An exposed sheet rich in glutamate and aspartate poses a chemical problem: a binder must cover the nonpolar side chains between the acids while compensating every carboxylate it takes out of water. Such was the site on this target, a DUF1653 domain-containing protein from Pedobacter.

Target sequence: MMGESFHFKLRGAIYEVIPEEENTYTIFKMGAEYLQILKNSNHKWMRIDYKTDLPVVEENDEVEDIGAVIDQHFLK

The starting minibinder, 81 residues long, faced the site with two helices: MSEEERRRELDEEIAKVRAMIGIALRRLRDAHWQFRAVKAEYEASGSPELAAELERLRSQILYYKRRLQRLREMRRELLAQ

Structure prediction before any mutation:
């Protein structure tokens, strides 16, 4: 679990994962900065609202899918 | 100083911090890519020069992670005003 970056393809788009501090990840999509996500203490993946710098309570399938890829990448 | 001037100055500071975050993110991304490339070459050769380069890149990655943390904290403080 060294926090190395990686990339993956999901539904035709290329995502790049850049690990940061405290279970936080910056996500690039097709080469552009796209999302910042974190895994909270309840093991739920959430995006960070760039205007408030706080996690967003919402249903977001893309964030959950990206998080699952991250979980699988570093657990294995 | 008018309230309009204060808000304009605050918006300018937020924009500056966002630009610094963007630069630091790109540098962190580049350092991660360089680390992976050098690591692959080192695993094939065992070169001491490549081992030293890996340590330099690891330090660079740590530096930009910490810088991003500080910049995001600064932005958070500005956004709270």
């Amino acid at each position: 679990m060294m926090g190395e970056s990686f990339h993956f393809k999901l539904r035709g788009a290329i995502y790049e994962v850049i690990p940061e501090e405290e279970n936080t990840y910056t996500i690039f999509k097709m080469g552009a900065e796209y999302l910042q996500i974190l895994k909270n203490s309840n093991h739920k993946w959430m995006r960070i609202d760039y205007k408030t710098d706080l996690p967003v309570v919402e249903e977001n399938d893309e964030v959950e899918d990206i998080g699952a890829v991250i979980d699988q990448h570093f657990l294995k | 100083m008018s309230e309009e001037e204060r808000r304009r100055e605050l918006d300018e500071e937020i924009a500056k911090v966002r630009a610094m975050i963007g630069i630091a993110l790109r540098r962190l991304r580049d350092a991660h890519w360089q680390f992976r490339a050098v690591k692959a070459e080192y695993e094939a050769s065992g070169s001491p020069e490549l081992a030293a380069e890996l340590e330099r890149l690891r330090s660079q990655i740590l530096y930009y992670k910490r810088r991003l943390q500080r910049l995001r904290e600064m932005r958070r403080e500005l956004l709270a005003q």

All structures, and all verdicts on whether a swap helped, hurt or preserved binding, were computed rather than measured. Each candidate was built from the best design so far, the incumbent, and compared with it.

The first candidate changed arginine 26 to alanine and was predicted to be strongly affinity-enhancing. Neither side chain made steady contact with the target from this spot on the first helix. Elsewhere, binder Leu25 gained contact with target Phe28, and binder Gln69 with target Glu21 and Glu22. Removing a long, charged side chain may have let the helices settle better. Ala26 was carried forward.

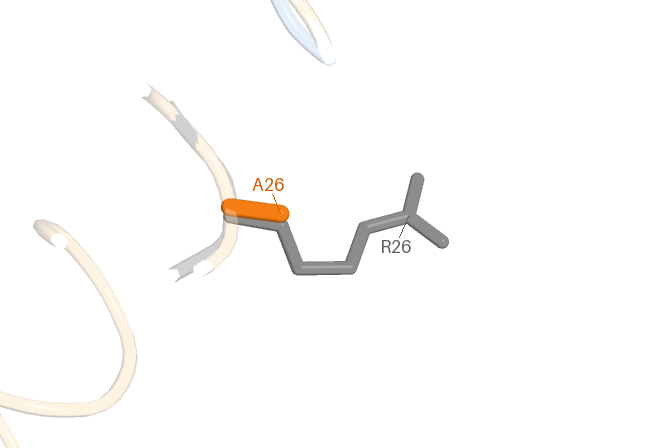
Arginine 26 to alanine, with the old side chain gray and the new one orange; target residues, blue in close-ups, were too distant to draw. Each close-up shows one of several predicted models, with close polar atoms joined by dashes; a bond that most other predictions lack is treated as absent in the text.

Introduced together, lysine 65 to glutamine, leucine 68 to isoleucine and arginine 75 to lysine produced a loss in predicted binding. On the second helix, position 65 traded contact with target Glu20 and Glu21 for a hydrogen bond to the target's Pro19 backbone. Position 68 still only grazed Glu20, while Lys75 kept the salt bridge to target Asp53 and bonded to the backbone of target Tyr50. Removing a positive charge beside two acids may have hurt, but no swap was isolated.

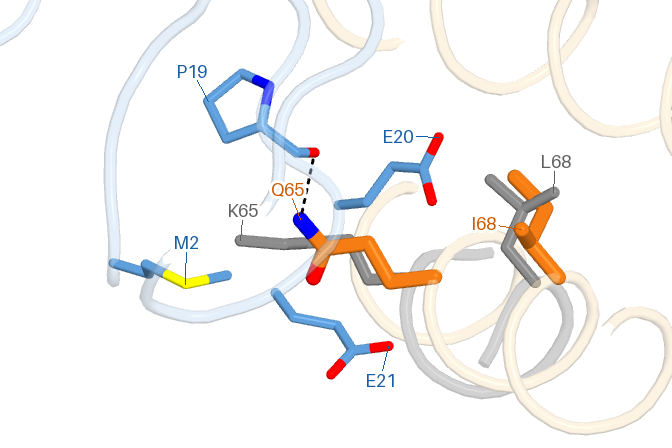
Lysine 65 to glutamine and leucine 68 to isoleucine, with target Met2, Pro19, Glu20 and Glu21.

Changing leucine 79 to lysine lowered the binder's expected affinity. Near the end of the second helix, leucine had rested against target Thr52. Lysine instead bonded to the target backbone at Tyr50 and Lys51 and paired with Asp53, while binder Arg76 lost its own salt bridge to that acid. One ion pair apparently just replaced another.

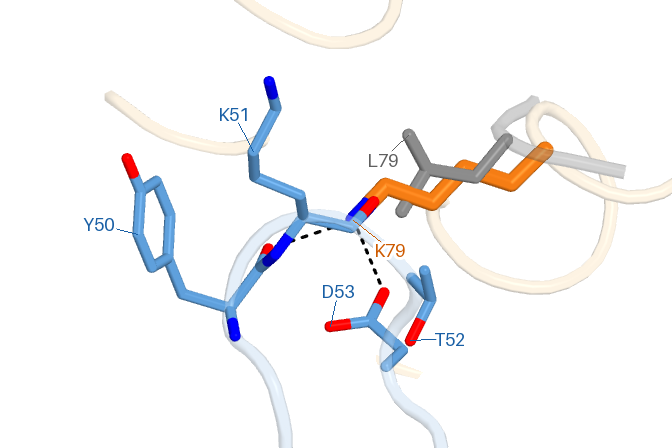
Leucine 79 to lysine, with target Tyr50, Lys51, Thr52 and Asp53.

Glutamine 69 to tyrosine was computed to be affinity-enhancing. Glutamine had touched target Glu21 and hydrogen-bonded to target Glu22, whereas tyrosine lay against both. A broad ring covering the glutamates' methylene groups was plausibly worth more than an exposed hydrogen bond. Tyr69 joined the incumbent.

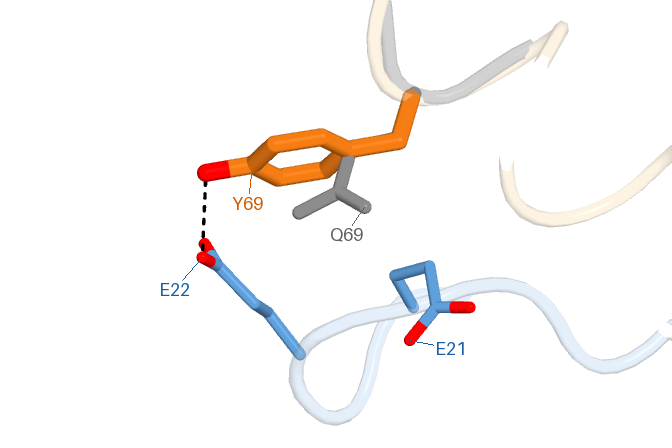
Glutamine 69 to tyrosine, with target Glu21 and Glu22.

Tried again in this new incumbent, leucine 79 to lysine produced a large loss in modelled binding. Lysine once more left target Thr52 for Tyr50, Lys51 and Asp53, and binder Arg76 again lost its salt bridge. The added polar bonds seemingly did not repay what they displaced.

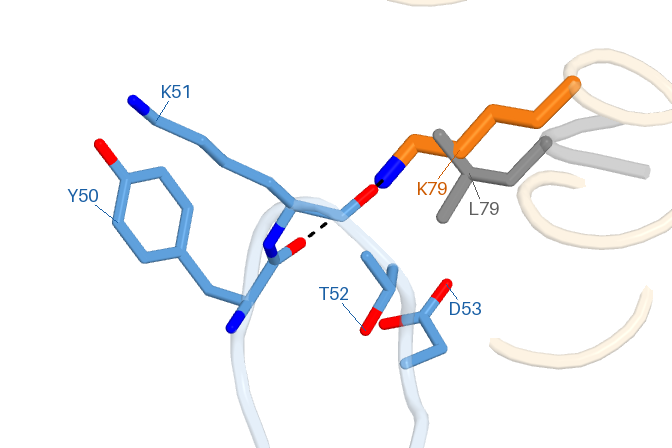
Leucine 79 to lysine, beside the target stretch from Tyr50 to Asp53.

Swapping leucine 62 to lysine raised predicted affinity, and Lys62 was kept. Neither residue steadily touched the target, and binder Arg36 lost its hold on target Ser5, so the contacts did not explain the gain. Long-range attraction to the acidic surface was one possibility.

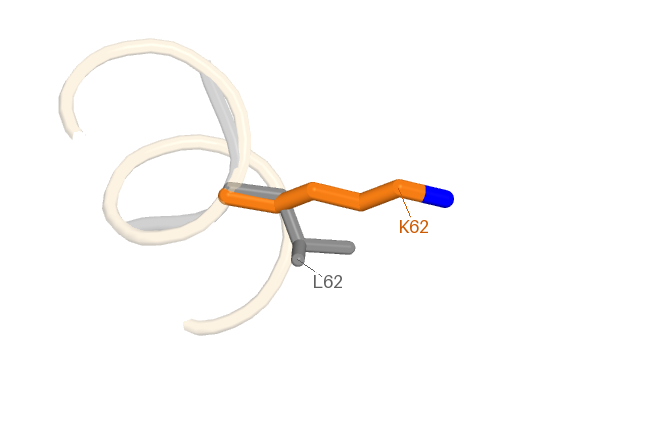
Leucine 62 to lysine, with no target residue near enough to draw.

The candidate combining leucine 25 to histidine, histidine 32 to arginine and arginine 36 to serine was predicted to be strongly affinity-reducing. Along the first helix, Leu25 had met target Thr26, Phe28 and Glu33, His32 had met target Glu4 and Ser5, and Arg36 had bonded to target His7. The candidate could not be placed reliably on the target, and this result alone could not apportion blame.

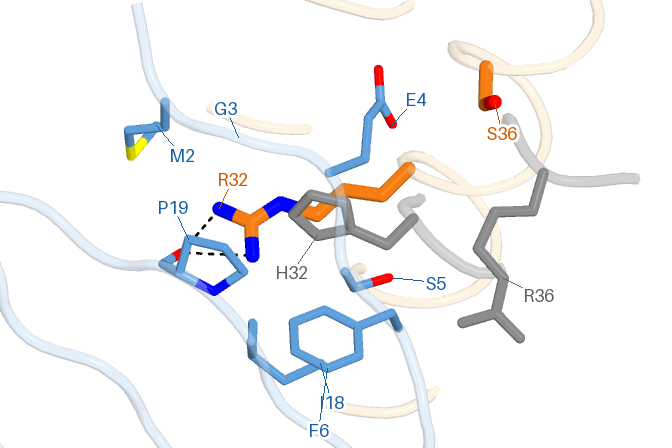
Histidine 32 to arginine and arginine 36 to serine, with target Met2 through Phe6, Ile18 and Pro19.

On its own, histidine 32 to arginine produced a large loss in computed binding. Histidine had fitted against target Glu4 and Ser5, hydrogen-bonding to the Ser5 backbone. Arginine reached target Met2 and Glu21 instead, and the binder shifted, pulling its Leu28 off target Ile18 and its Leu25 off target Glu33. New salt bridges formed, including one to Glu21, but apparently could not make up for the disturbed fit.

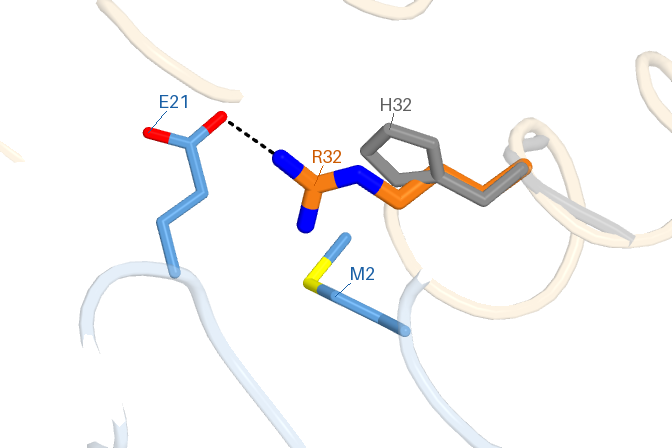
Histidine 32 to arginine, with the old binder laid onto the new pose beside target Met2 and Glu21.

Changing leucine 25 to tyrosine sharply lowered expected affinity. Leucine had nestled among target Thr26, Phe28 and Glu33; with tyrosine, no trustworthy bound arrangement emerged. The patch probably could not accommodate a rigid, polar ring, a reading also consistent with the candidate that carried histidine here.

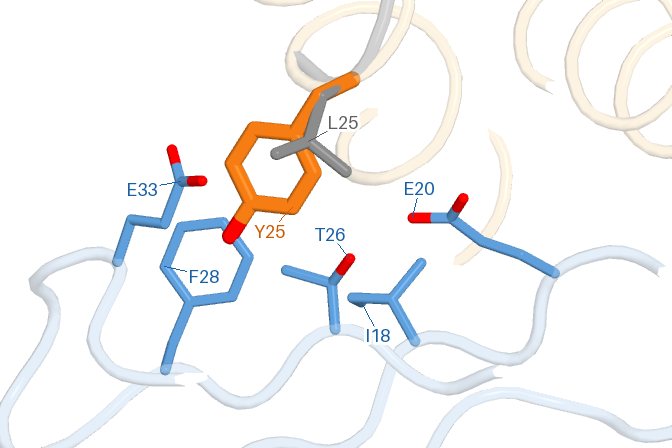
Leucine 25 to tyrosine, laid onto the earlier pose, with target Ile18, Glu20, Thr26, Phe28 and Glu33.

Arginine 36 to lysine was modelled as roughly affinity-neutral, and the incumbent stood. The hydrogen bond to target His7 gave way to glancing contact with target Ser5 and Phe6, suggesting that this bond contributed little, at least while the positive charge remained.

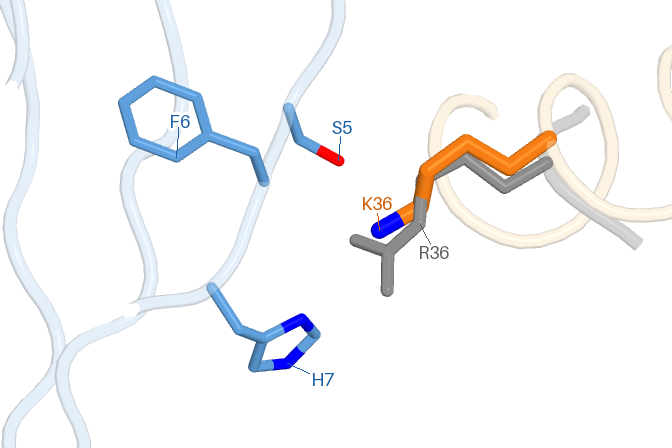
Arginine 36 to lysine, with target Ser5, Phe6 and His7.

Introduced into the incumbent, arginine 18 to serine, glutamate 73 to glutamine and leucine 79 to lysine produced a gain in predicted binding, and all three were kept. Position 18 only brushed target Tyr50 before and after, and position 73 had no steady partner. Lys79 bonded to the Tyr50 backbone and paired with target Asp53, this time retaining contact with target Thr52. Binder Arg76 again lost its salt bridge but now touched target Leu54. Since Lys79 alone had twice fared worse, the gain presumably depended on one or both companions, perhaps through removal of a negative charge at position 73.

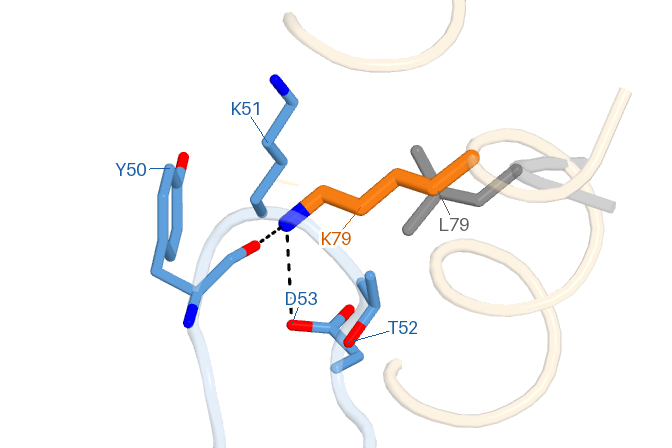
Leucine 79 to lysine, shown with target Tyr50, Lys51, Thr52 and Asp53.

Introducing leucine 68 to tyrosine, arginine 72 to tyrosine and arginine 76 to glycine greatly lowered computed affinity. Leu68 had touched target Glu20, Arg72 had paired with that acid and bonded to target Thr26, and Arg76 had lain against target Asp53 and Leu54. The candidate had no dependable placement. Lost charge, added bulk and a helix-weakening glycine were all possible causes.

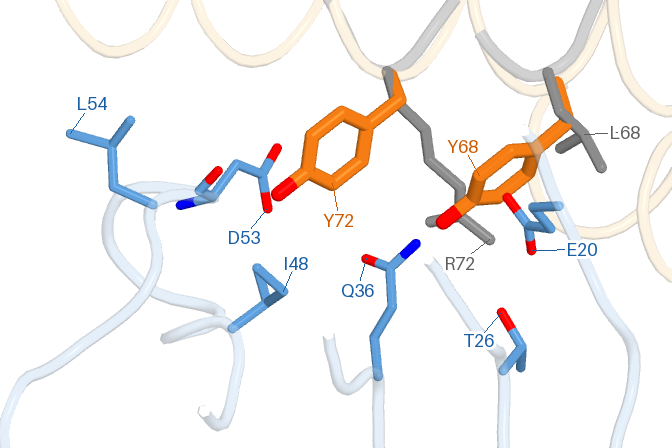
Arginine 72 to tyrosine and leucine 68 to tyrosine, laid onto the earlier pose, with target residues including Glu20, Thr26, Gln36 and Asp53.

Arginine 29 to methionine was predicted to be affinity-reducing. Methionine preserved contact with target Ile18 and Phe28 but lost target Glu16, and with it a salt bridge. Arginine seemed to do two jobs, covering nonpolar surface with its stem and answering the acid with its tip.

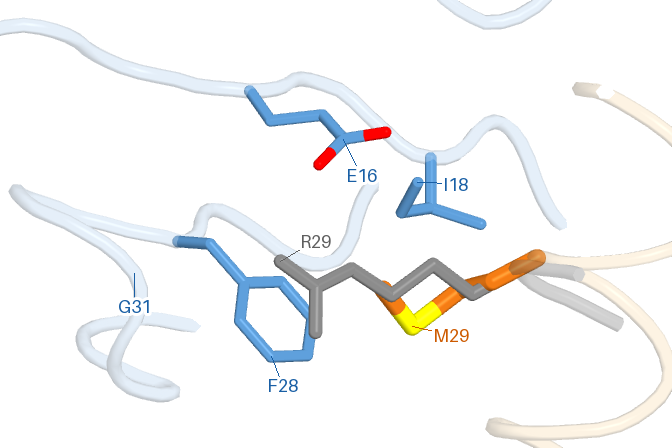
Arginine 29 to methionine, with target Glu16, Ile18, Phe28 and Gly31.

Placed in the incumbent, tryptophan 33 to arginine produced essentially no net change in modelled binding and was not kept. Tryptophan had leaned on target Glu16 and hydrogen-bonded to it; arginine substituted a salt bridge, apparently to no advantage.

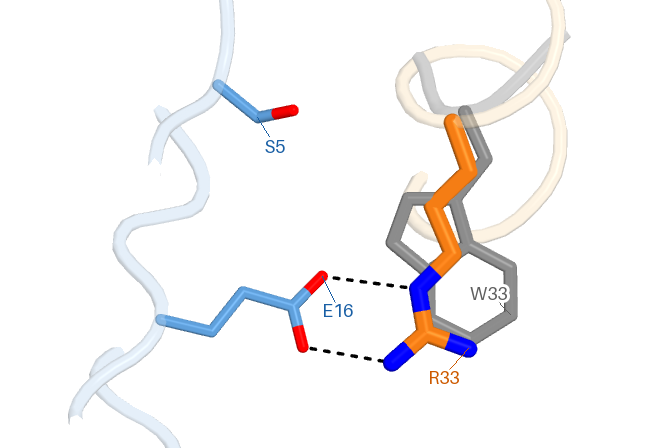
Tryptophan 33 to arginine, with target Ser5 and Glu16.

Swapping tryptophan 33 to lysine kept expected affinity about level, so Trp33 stayed. Lysine had no lasting target contact, although binder Lys39 gained one with target Glu4. Together, the two replacements suggested that position 33's link to target Glu16 was dispensable.

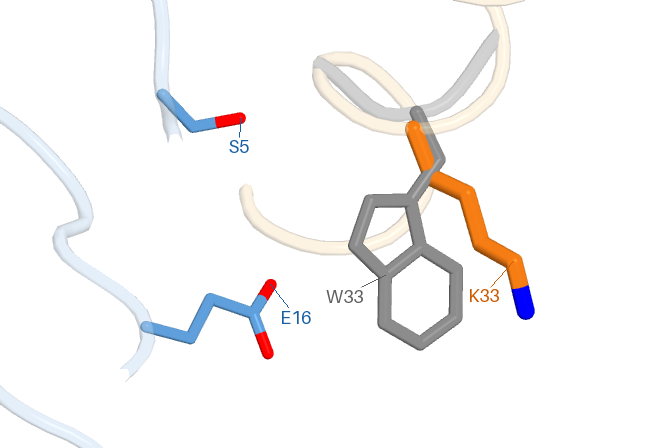
Tryptophan 33 to lysine, with target Ser5 and Glu16.

Histidine 32 to valine was computed to be affinity-reducing. Valine still touched target Ser5 but lost the backbone hydrogen bond and the contact with target Glu4, while binder Lys65 parted from target Glu20. Given arginine's result, this position appeared to need both compactness and a well-placed polar group.

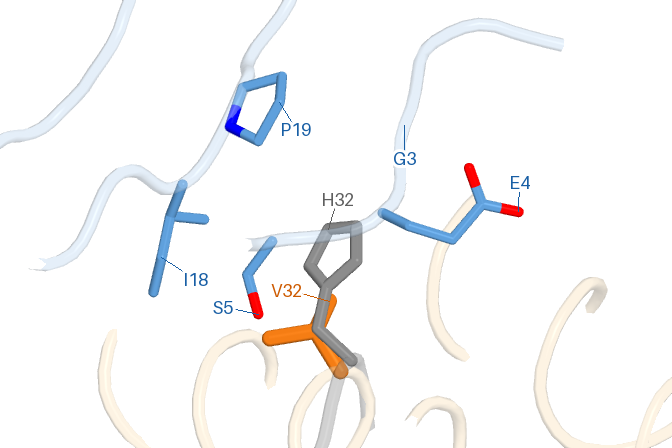
Histidine 32 to valine, with target Gly3, Glu4, Ser5, Ile18 and Pro19.

Together, arginine 29 to lysine, arginine 72 to leucine and lysine 79 to valine produced a large loss in predicted binding. The old residues had formed salt bridges with target Glu16, Glu20 and Asp53, respectively. The binder now sat differently, with Lys29 at target Glu21, Leu72 against target Ser5 and Ile18, and Val79 without a steady partner. Those bridges may jointly have set its orientation.

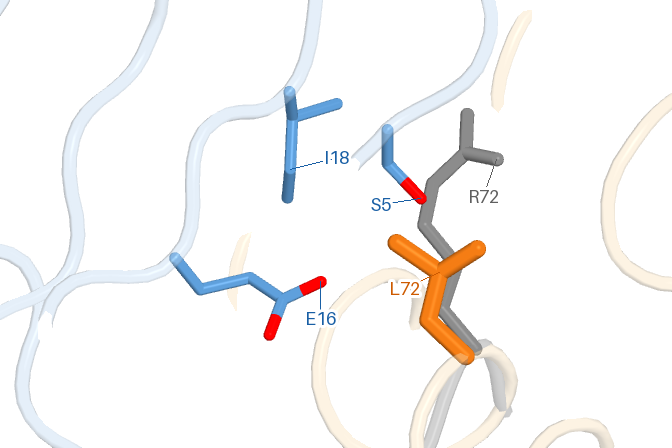
Arginine 72 to leucine, with the old binder laid onto the new pose beside target Ser5, Glu16 and Ile18.

The best design overall carried Ser18, Ala26, Lys62, Tyr69, Gln73 and Lys79. It was predicted to bind far better than the start, and its interface was modelled with confidence.

Final sequence: MSEEERRRELDEEIAKVSAMIGIALARLRDAHWQFRAVKAEYEASGSPELAAELERLRSQIKYYKRRLYRLRQMRRELKAQ

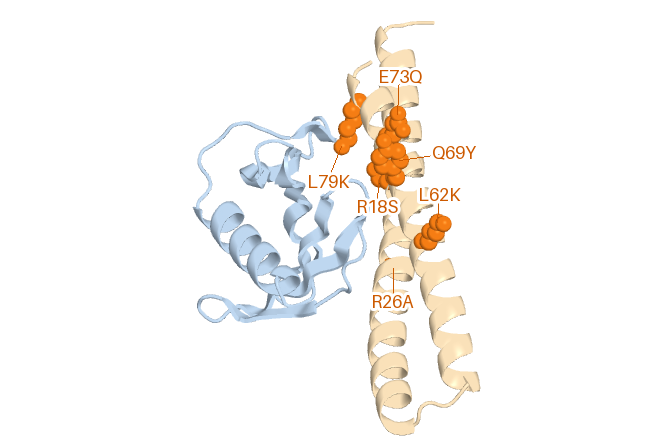
The final complex, with the target pale blue, the binder pale orange and side chains that differ from the start as orange spheres.

Against this target, the predictions favored close-fitting side chains surrounded by positive charge. On the binder's first helix, that meant leucine at 25 over target Thr26 and Phe28, arginine at 29 spanning target Ile18 and Glu16, and histidine at 32 against the backbone of target Ser5. Alanine was much preferred to arginine at 26, while positions 33 and 36 tolerated the basic replacements tried.

On the second helix, they favored tyrosine at 69 across target Glu21 and Glu22, and lysine at 62 despite its lack of steady contact. Binder Arg72 at target Glu20 and basic residues around target Asp53 also appeared useful, though that evidence came from combined swaps, and Lys79 was favored only alongside Ser18 and Gln73. The changes to avoid were a polar ring at 25, a long or purely nonpolar side chain at 32, loss of the charge at 29, and stripping several basic residues from the interface at once.